The target is a bacterial DUF3806 domain-containing protein, or possibly one domain of it. Its binding site spans helices, a strand and several loops, including a proline-rich stretch near the C-terminus.

The target sequence is: MQEKKKMQEKFDEFIFYIDDLVDEIKTAANVQGFNLDLSLQSLSDLAYYIRKNNIVNDQEHIAEFLNCWVYLGEVFRLHANGAEWTVGVNEPKNINYGLYYLTGYNEIDSEFIPILYVNNFAQSKDRLDNDFFYKLVQSSINPEPPVNLDYLPTEED

The starting design is a three-helix, 63-residue minibinder: SKRFTLAELLETVERVAAKNHLSDAAAEGFGALFQHFFQKNYPDAEEVTFAEFREMAEEVASQ

The two are predicted to dock like this:
């Protein structure tokens, strides 16, 4: 209970600073010639900016890493009707626990968790193309069918 | 019991995503969620059982 309250207080602080975090990356990217205007099209520039500046989830880049996934989340919020930021506080084993994510944009309570997607892209080197965030946002807005787990191997395989 | 490394699990997750006809980006997103769940809830494990794998897959699929 006390940990849940602390997590919610930190989340409220995050919400208060979102616009400042977005402005930071807009400014930094603009110096390099990128126009991060919160459009879906700008997501290719975000991807390129991450790669050009070797932005990864480490102590040296943590501030820029934060701004990158906040930017992705804000682009999603502005284009996925009904999307709102929230924080996972209920189930310690849940994927969303302690993470800020977006939900409310469809009837099946799907979750869009920007930090995980930016981290995956940053670690992917050349495996993922600069259109990854654009395609991910588009596929998330138009929800895909629930994953059918019947294809998982059995204990006998 | 049979045990699986993270690499083996991610290969299986990739096959499951393909059989579900997920777009490449959606499949990658699913894998990212699965990897996070594994590293969060089994941080010291080099291998997990099939039951542990299925529990992880069910949790990821419910998101």
């Amino acid at each position: 209970m006390q940990e849940k309250k602390k997590m919610q207080e930190k989340f409220d602080e995050f919400i208060f600073y979102i616009d400042d975090l977005v402005d930071e990356i807009k400014t930094a990217a603009n110096v390099q010639g990128f126009n991060l205007d919160l459009s879906l099209q700008s997501l290719s520039d975000l991807a390129y900016y991450i790669r050009k500046n070797n932005i990864v989830n480490d102590q040296e880049h943590i501030a820029e890493f934060l701004n990158c996934w906040v930017y992705l989340g804000e682009v999603f919020r502005l284009h996925a009707n009904g999307a709102e930021w929230t924080v996972g506080v209920n189930e310690p084993k849940n994927i969303n626990y302690g993470l800020y994510y977006l939900t409310g944009y469809n009837e099946i309570d799907s979750e869009f968790i920007p930090i995980l997607y930016v981290n995956n892209f940053a670690q992917s080197k050349d495996r993922l193309d600069n259109d990854f965030f654009y395609k991910l946002v588009q596929s998330s807005i138009n929800p895909e069918p629930p994953v059918n787990l019947d294809y998982l191997p059995t204990e006998e395989d | 019991s049979k045990r699986f490394t993270l690499a083996e699990l991610l290969e299986t997750v990739e096959r499951v995503a393909a059989k579900n006809h997920l777009s490449d980006a959606a499949a990658e997103g699913f894998g990212a969620l699965f990897q996070h769940f594994f590293q969060k809830n089994y941080p010291d494990a080099e291998e997990v059982t099939f039951a542990e794998f299925r529990e992880m897959a069910e949790e990821v699929a419910s998101q």

All structures and outcomes here come from comparing predicted interfaces, and none is measured. Substitutions are always in the binder, and each variant is compared with the parent sequence, the best design so far.

What does Glu28Gln + Phe53Gln do?

The pair is computed to be unfavorable. In helix 2, binder Glu28 forms a salt bridge with target Arg127, hydrogen-bonds to Asn120 and lies against Leu128 and Phe132, while binder Phe53 in helix 3 meets target Leu152. Losing either the charge or the aromatic ring could matter, but the variant cannot be placed reliably.

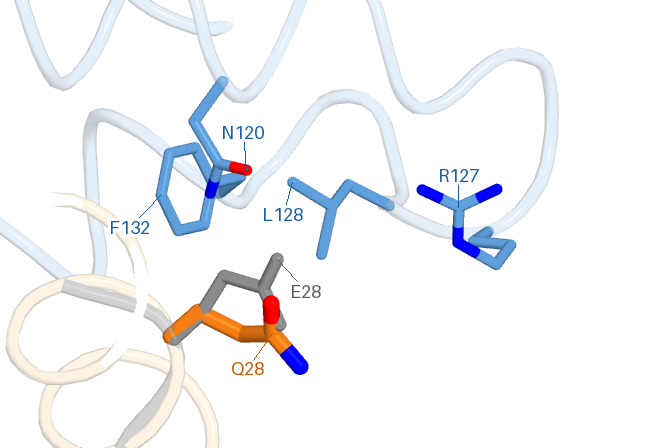
Glu28Gln, with the old side chain gray, the new one orange, and target Asn120, Arg127, Leu128 and Phe132 blue. In every panel, a dashed line is a polar contact in that particular model; the text counts only contacts that most of the models share.

How does Ala61Pro fare at the end of helix 3?

It is computed to be unfavorable. The residue moves from target Leu149 to Ile95 and Glu111, and binder Glu59 loses its hydrogen bond to target Asn94, although binder Gln63 gains others. Proline lacks a backbone NH and may distort the helix end.

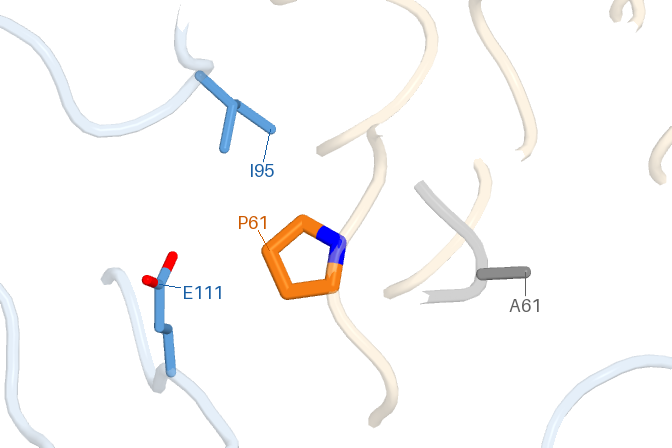
Ala61Pro near target Ile95 and Glu111, with the old binder laid onto the new pose.

What follows from Leu33Ala + Lys40Leu in helix 2?

This variant is computed to be strongly unfavorable. Binder Leu33 rests against target Ile95 and Tyr117, and binder Lys40 hydrogen-bonds to the backbone of target Pro92. Alanine offers less hydrophobic surface and leucine's side chain cannot donate that bond, though no dependable pose is available to check either explanation.

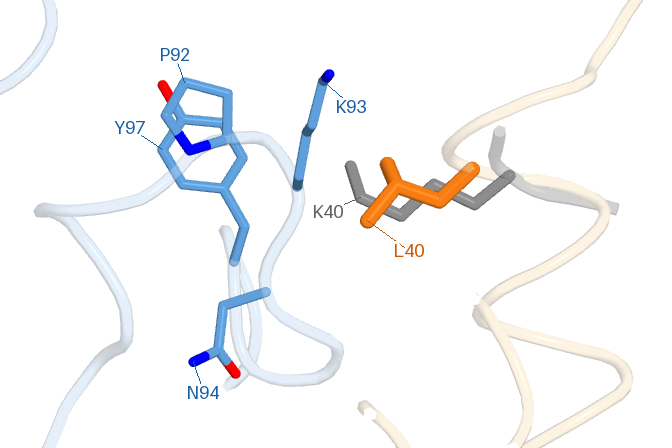
Lys40Leu beside target Pro92, Lys93, Asn94 and Tyr97.

What is the effect of Phe50Leu in helix 3?

The substitution is computed to be favorable and enters the parent sequence. Leucine touches target Pro153, Thr154 and Glu155 just as phenylalanine does, so the contacts do not explain the gain.

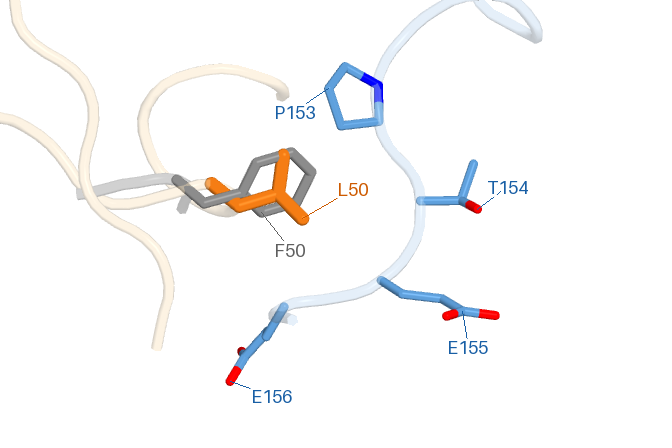
Phe50Leu with target Pro153, Thr154, Glu155 and Glu156.

How does Glu28Met + Asn41Asp compare?

It is computed to be strongly unfavorable, and its pose is uncertain. Methionine cannot keep the salt bridge to target Arg127, and aspartate cannot donate the hydrogen bond that binder Asn41 gives the backbone of target Lys93. Either loss from helix 2 could be responsible.

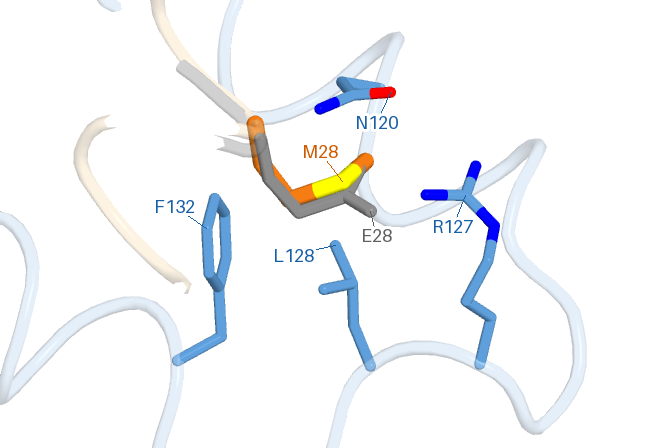
Glu28Met among target Asn120, Arg127, Leu128 and Phe132.

What happens with Asn20Ser in helix 1?

Serine is computed to be favorable and is kept. It preserves the hydrogen bond to the backbone of target Asn148 and the contact with Val147. Nearby, binder Leu22 gains contact with target Val147 and binder Ser23 hydrogen-bonds to target Glu144, suggesting that a shorter side chain lets the adjoining loop settle closer.

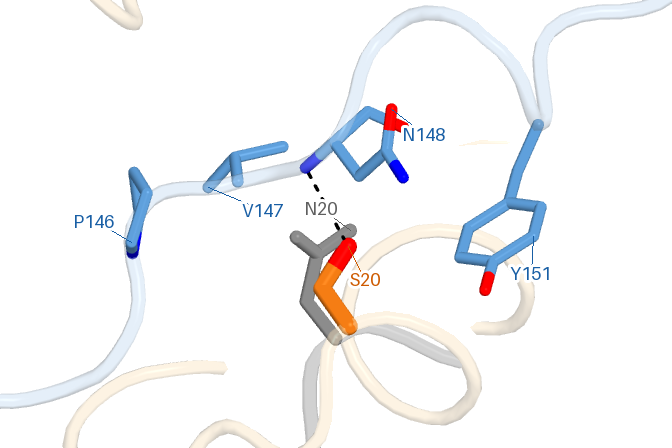
Asn20Ser alongside target Pro146, Val147, Asn148 and Tyr151.

Where does Ser23Tyr + Phe37Ile rank?

The combination is computed to be strongly unfavorable. In the binder loop, Tyr23 touches target Glu144 without serine's hydrogen bonds. In helix 2, Ile37 only grazes target Ile95, where phenylalanine packs, and binder Asn41 loses hold of target Lys93. The two effects cannot be separated.

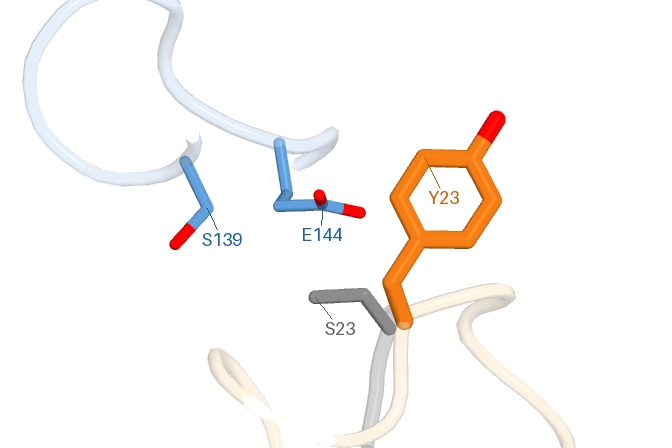
Ser23Tyr near target Ser139 and Glu144.

What comes of Lys2Thr + Glu28Leu?

The result is computed to be strongly unfavorable, with no trustworthy placement. In the parent sequence, Lys2 hydrogen-bonds to the backbone of target Thr154 and Asp157, which threonine may be too short to reach. Leucine again removes the charge facing target Arg127, a plausible cause but not an isolated one.

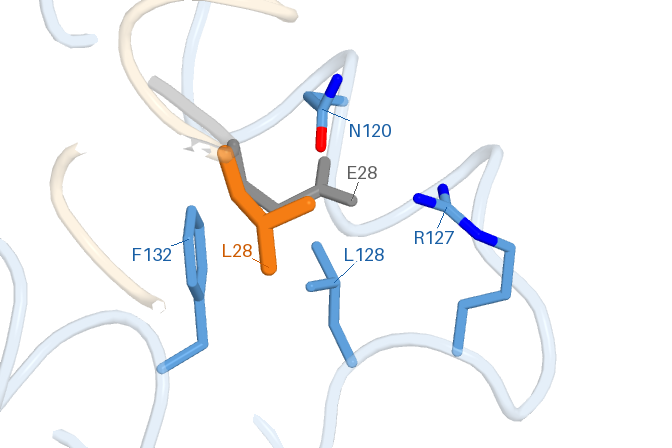
Glu28Leu with target Asn120, Arg127, Leu128 and Phe132.

How does the design respond to Leu22Tyr + Leu50Met?

Together they are computed to be unfavorable. Binder Tyr22 adds hydrogen bonds to the backbone of target Pro145 and Val147, but binder Met50 loses target Thr154 and binder Ala57 loses target Leu152. The lost packing may outweigh the new bonds.

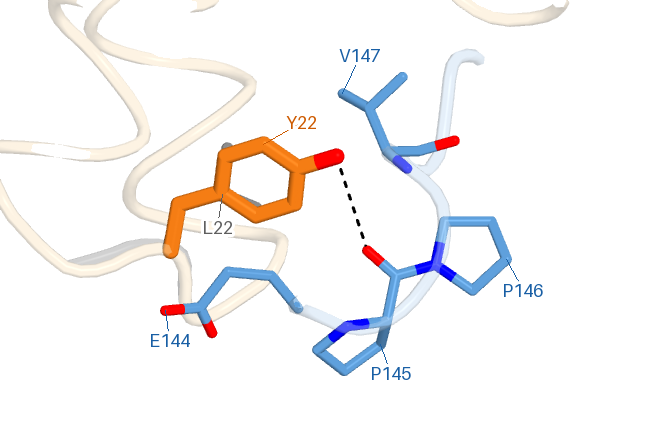
Leu22Tyr beside target Glu144, Pro145, Pro146 and Val147.

What about Phe30Leu + Phe37Tyr in helix 2?

This pair is computed to be favorable, and both are carried forward. Binder Leu30 nearly withdraws from target Val147, while binder Tyr37 keeps an aromatic ring against target Ile95. Binder Lys40 also gains a hydrogen bond to the backbone of target Asn94. Neither substitution can be credited alone.

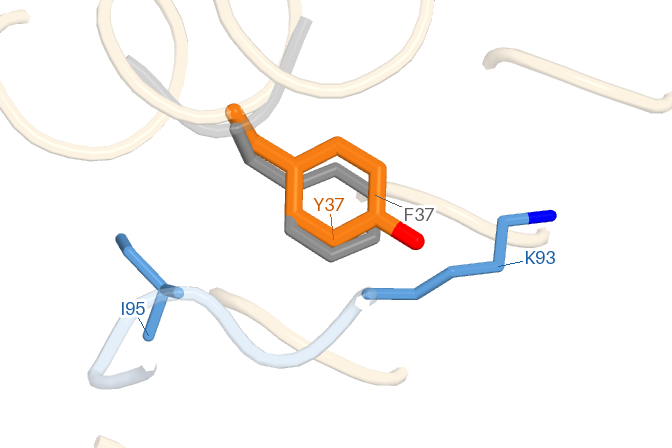
Phe37Tyr next to target Lys93 and Ile95.

What does Leu10Arg + Ala26Met bring?

It is computed to be neutral, so the parent sequence stands. In helix 1, where leucine has no stable target contact, Arg10 hydrogen-bonds to target Asn120 but approaches the like-charged Arg127. Binder Met26 in helix 2 adds target Ser139 to its contact with Glu144. Repulsion may offset these additions.

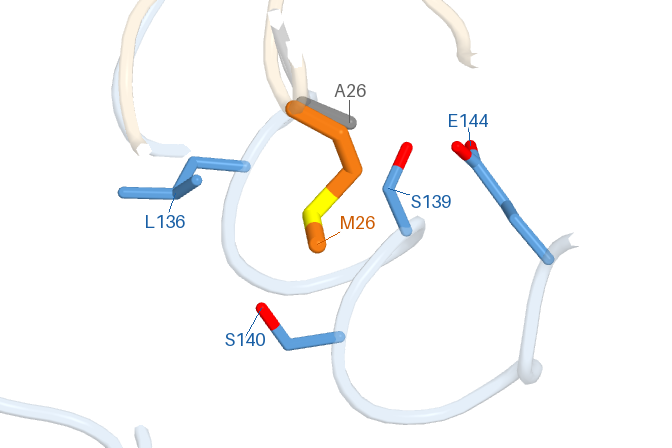
Ala26Met among target Leu136, Ser139, Ser140 and Glu144.

How does Leu9Gly + Leu10Arg fare?

The variant is computed to be favorable and becomes the parent sequence. Binder Arg10 again meets target Asn120 near Arg127, and position 9 has no lasting target contact before or after. Binder Phe53 and Ala57 gain contacts with target Pro153 and Leu152, respectively. The helices may repack, but the contacts at the substituted positions do not explain why this pairing outranks the previous one.

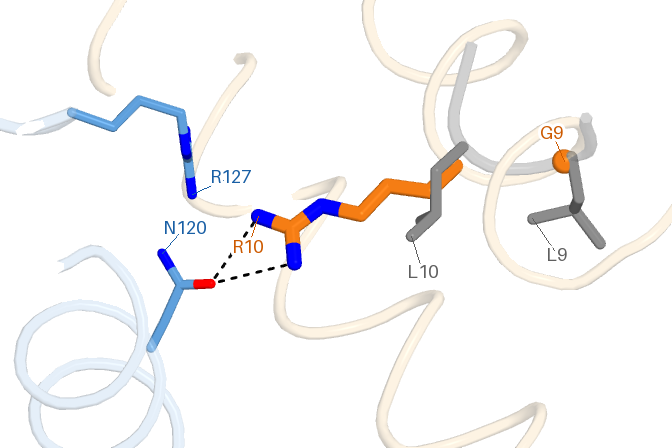
Leu9Gly + Leu10Arg with target Asn120 and Arg127.

What is the effect of Leu22Ile in the loop after helix 1?

It is computed to make little difference and is not adopted. Both isomers lie against target Val147, which seems to accept either hydrophobic shape.

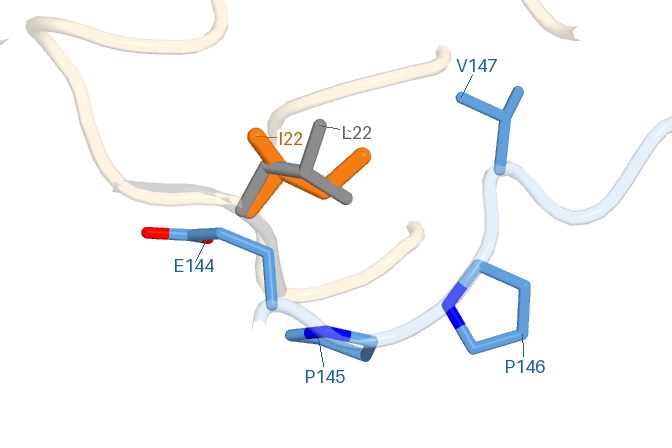
Leu22Ile alongside target Glu144, Pro145, Pro146 and Val147.

How does Tyr37Arg + Arg54Lys compare?

The pair is computed to be neutral and is set aside. Binder Arg37 still contacts target Ile95 and adds a hydrogen bond to the Lys93 backbone. In helix 3, Lys54 loses arginine's hydrogen bonds to the backbone of target Leu152 and Pro153, so a gain and a loss may cancel.

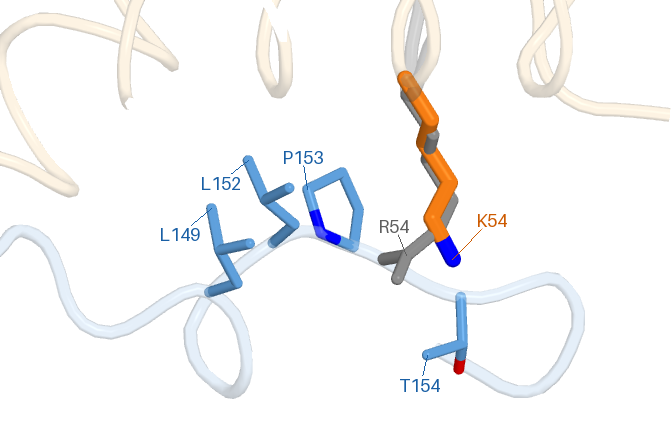
Arg54Lys near target Leu149, Leu152, Pro153 and Thr154.

What follows from Gly29Tyr + Tyr37Glu in helix 2?

These substitutions are computed to be unfavorable. Binder Tyr29 presses against target Tyr117 and Leu136, which glycine hardly reaches, but binder Leu33 loses target Ile95 and Tyr117. Binder Glu37 makes only marginal contact with target Ile95. The new ring may displace Leu33, and a carboxylate probably suits this hydrophobic patch poorly.

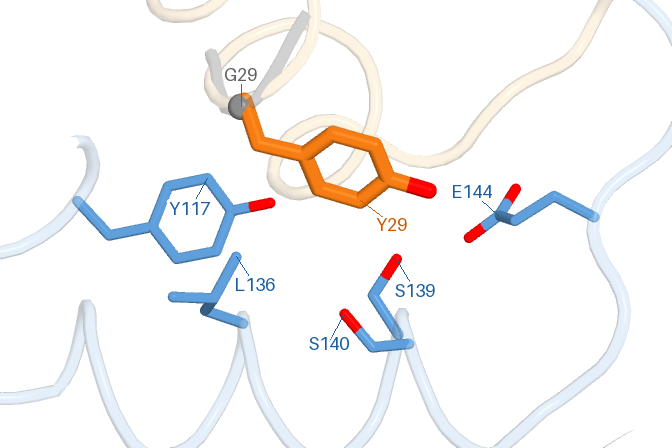
Gly29Tyr with target Tyr117, Leu136, Ser139, Ser140 and Glu144.

What does Ala61Ile do?

Isoleucine is computed to be neutral, and alanine stays. The larger side chain keeps target Val147 and also reaches Leu149, without evident benefit.

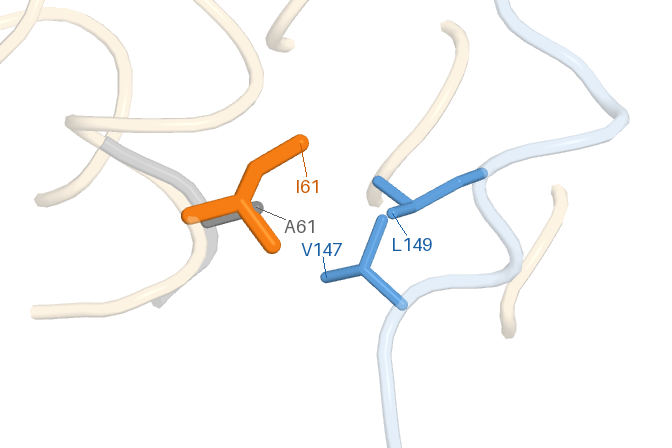
Ala61Ile beside target Val147 and Leu149.

Where does Val16Ala in helix 1 rank?

It is computed to be level with the parent sequence, which keeps valine. Alanine retains target Tyr151 and loses Leu152, suggesting that the latter contact contributes little from this position.

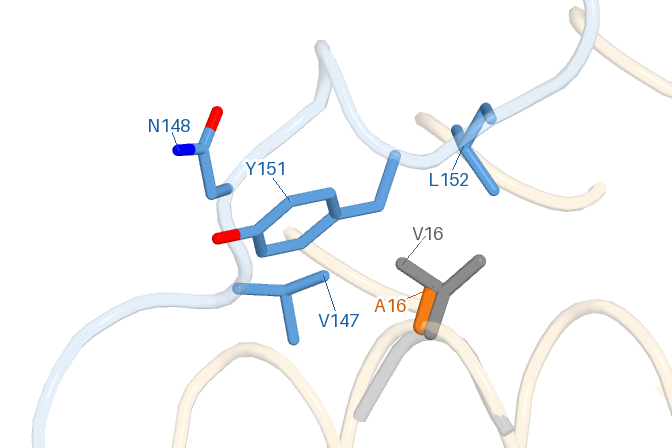
Val16Ala near target Val147, Asn148, Tyr151 and Leu152.

What happens with Ala61Asn?

The substitution is computed to be neutral and is not kept. Asparagine adds target Leu149 to alanine's contact with Val147, just as isoleucine does, so polarity appears to matter little here.

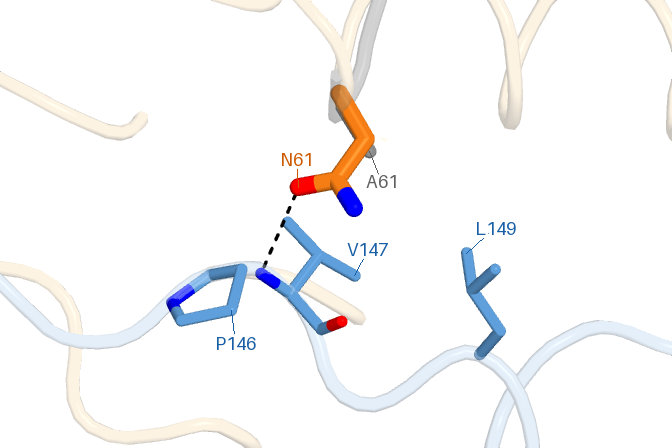
Ala61Asn with target Pro146, Val147 and Leu149.

The best design carries Leu9Gly + Leu10Arg + Asn20Ser + Phe30Leu + Phe37Tyr + Phe50Leu. It is computed to be strongly favorable relative to the start, and its interface is confidently predicted.

Its sequence is: SKRFTLAEGRETVERVAAKSHLSDAAAEGLGALFQHYFQKNYPDAEEVTLAEFREMAEEVASQ

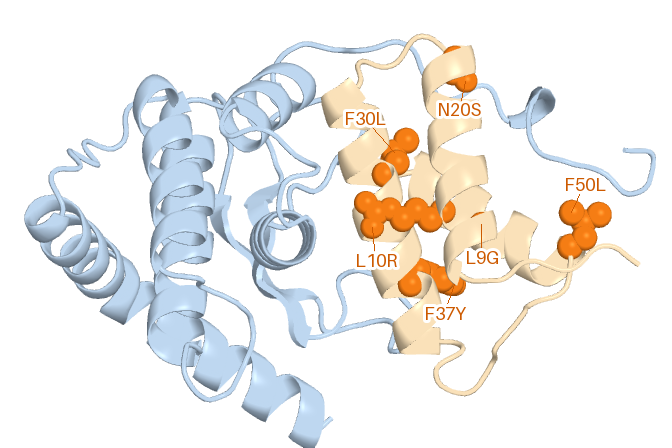
The whole final complex, with the target pale blue, the binder pale orange and side chains that differ from the start as orange spheres.

Against this target, the predictions favor a binder whose helix 2 combines polar anchors with hydrophobic cover. Binder Glu28 supplies a carboxylate for target Arg127 and Asn120. Binder Leu33, His36 and Tyr37 cover target Ile95, with an aromatic ring or arginine's long chain maintaining contact at position 37. Binder Lys40 and Asn41 donate hydrogen bonds to the backbone of the same target loop. The evidence comes from contacts and paired substitutions, so each residue's share is inferred.

Along the target's C-terminal stretch, the predictions favor a small hydrogen-bonding serine at binder position 20 and leucine over phenylalanine at 50, each supported by a single substitution. Leucine or isoleucine suits position 22, next to a Ser23 that hydrogen-bonds to target Glu144. Binder Gly9 with Arg10, and Leu30 with Tyr37, are supported only as pairs, while positions 16 and 61 allow some variation.

The predictions disfavor proline at binder position 61, along with combinations that neutralize Glu28, shrink or crowd Leu33, put isoleucine or glutamate at 37, or remove the hydrogen bonds at 23, 40 or 41. Extra contacts alone do not ensure stronger predicted binding.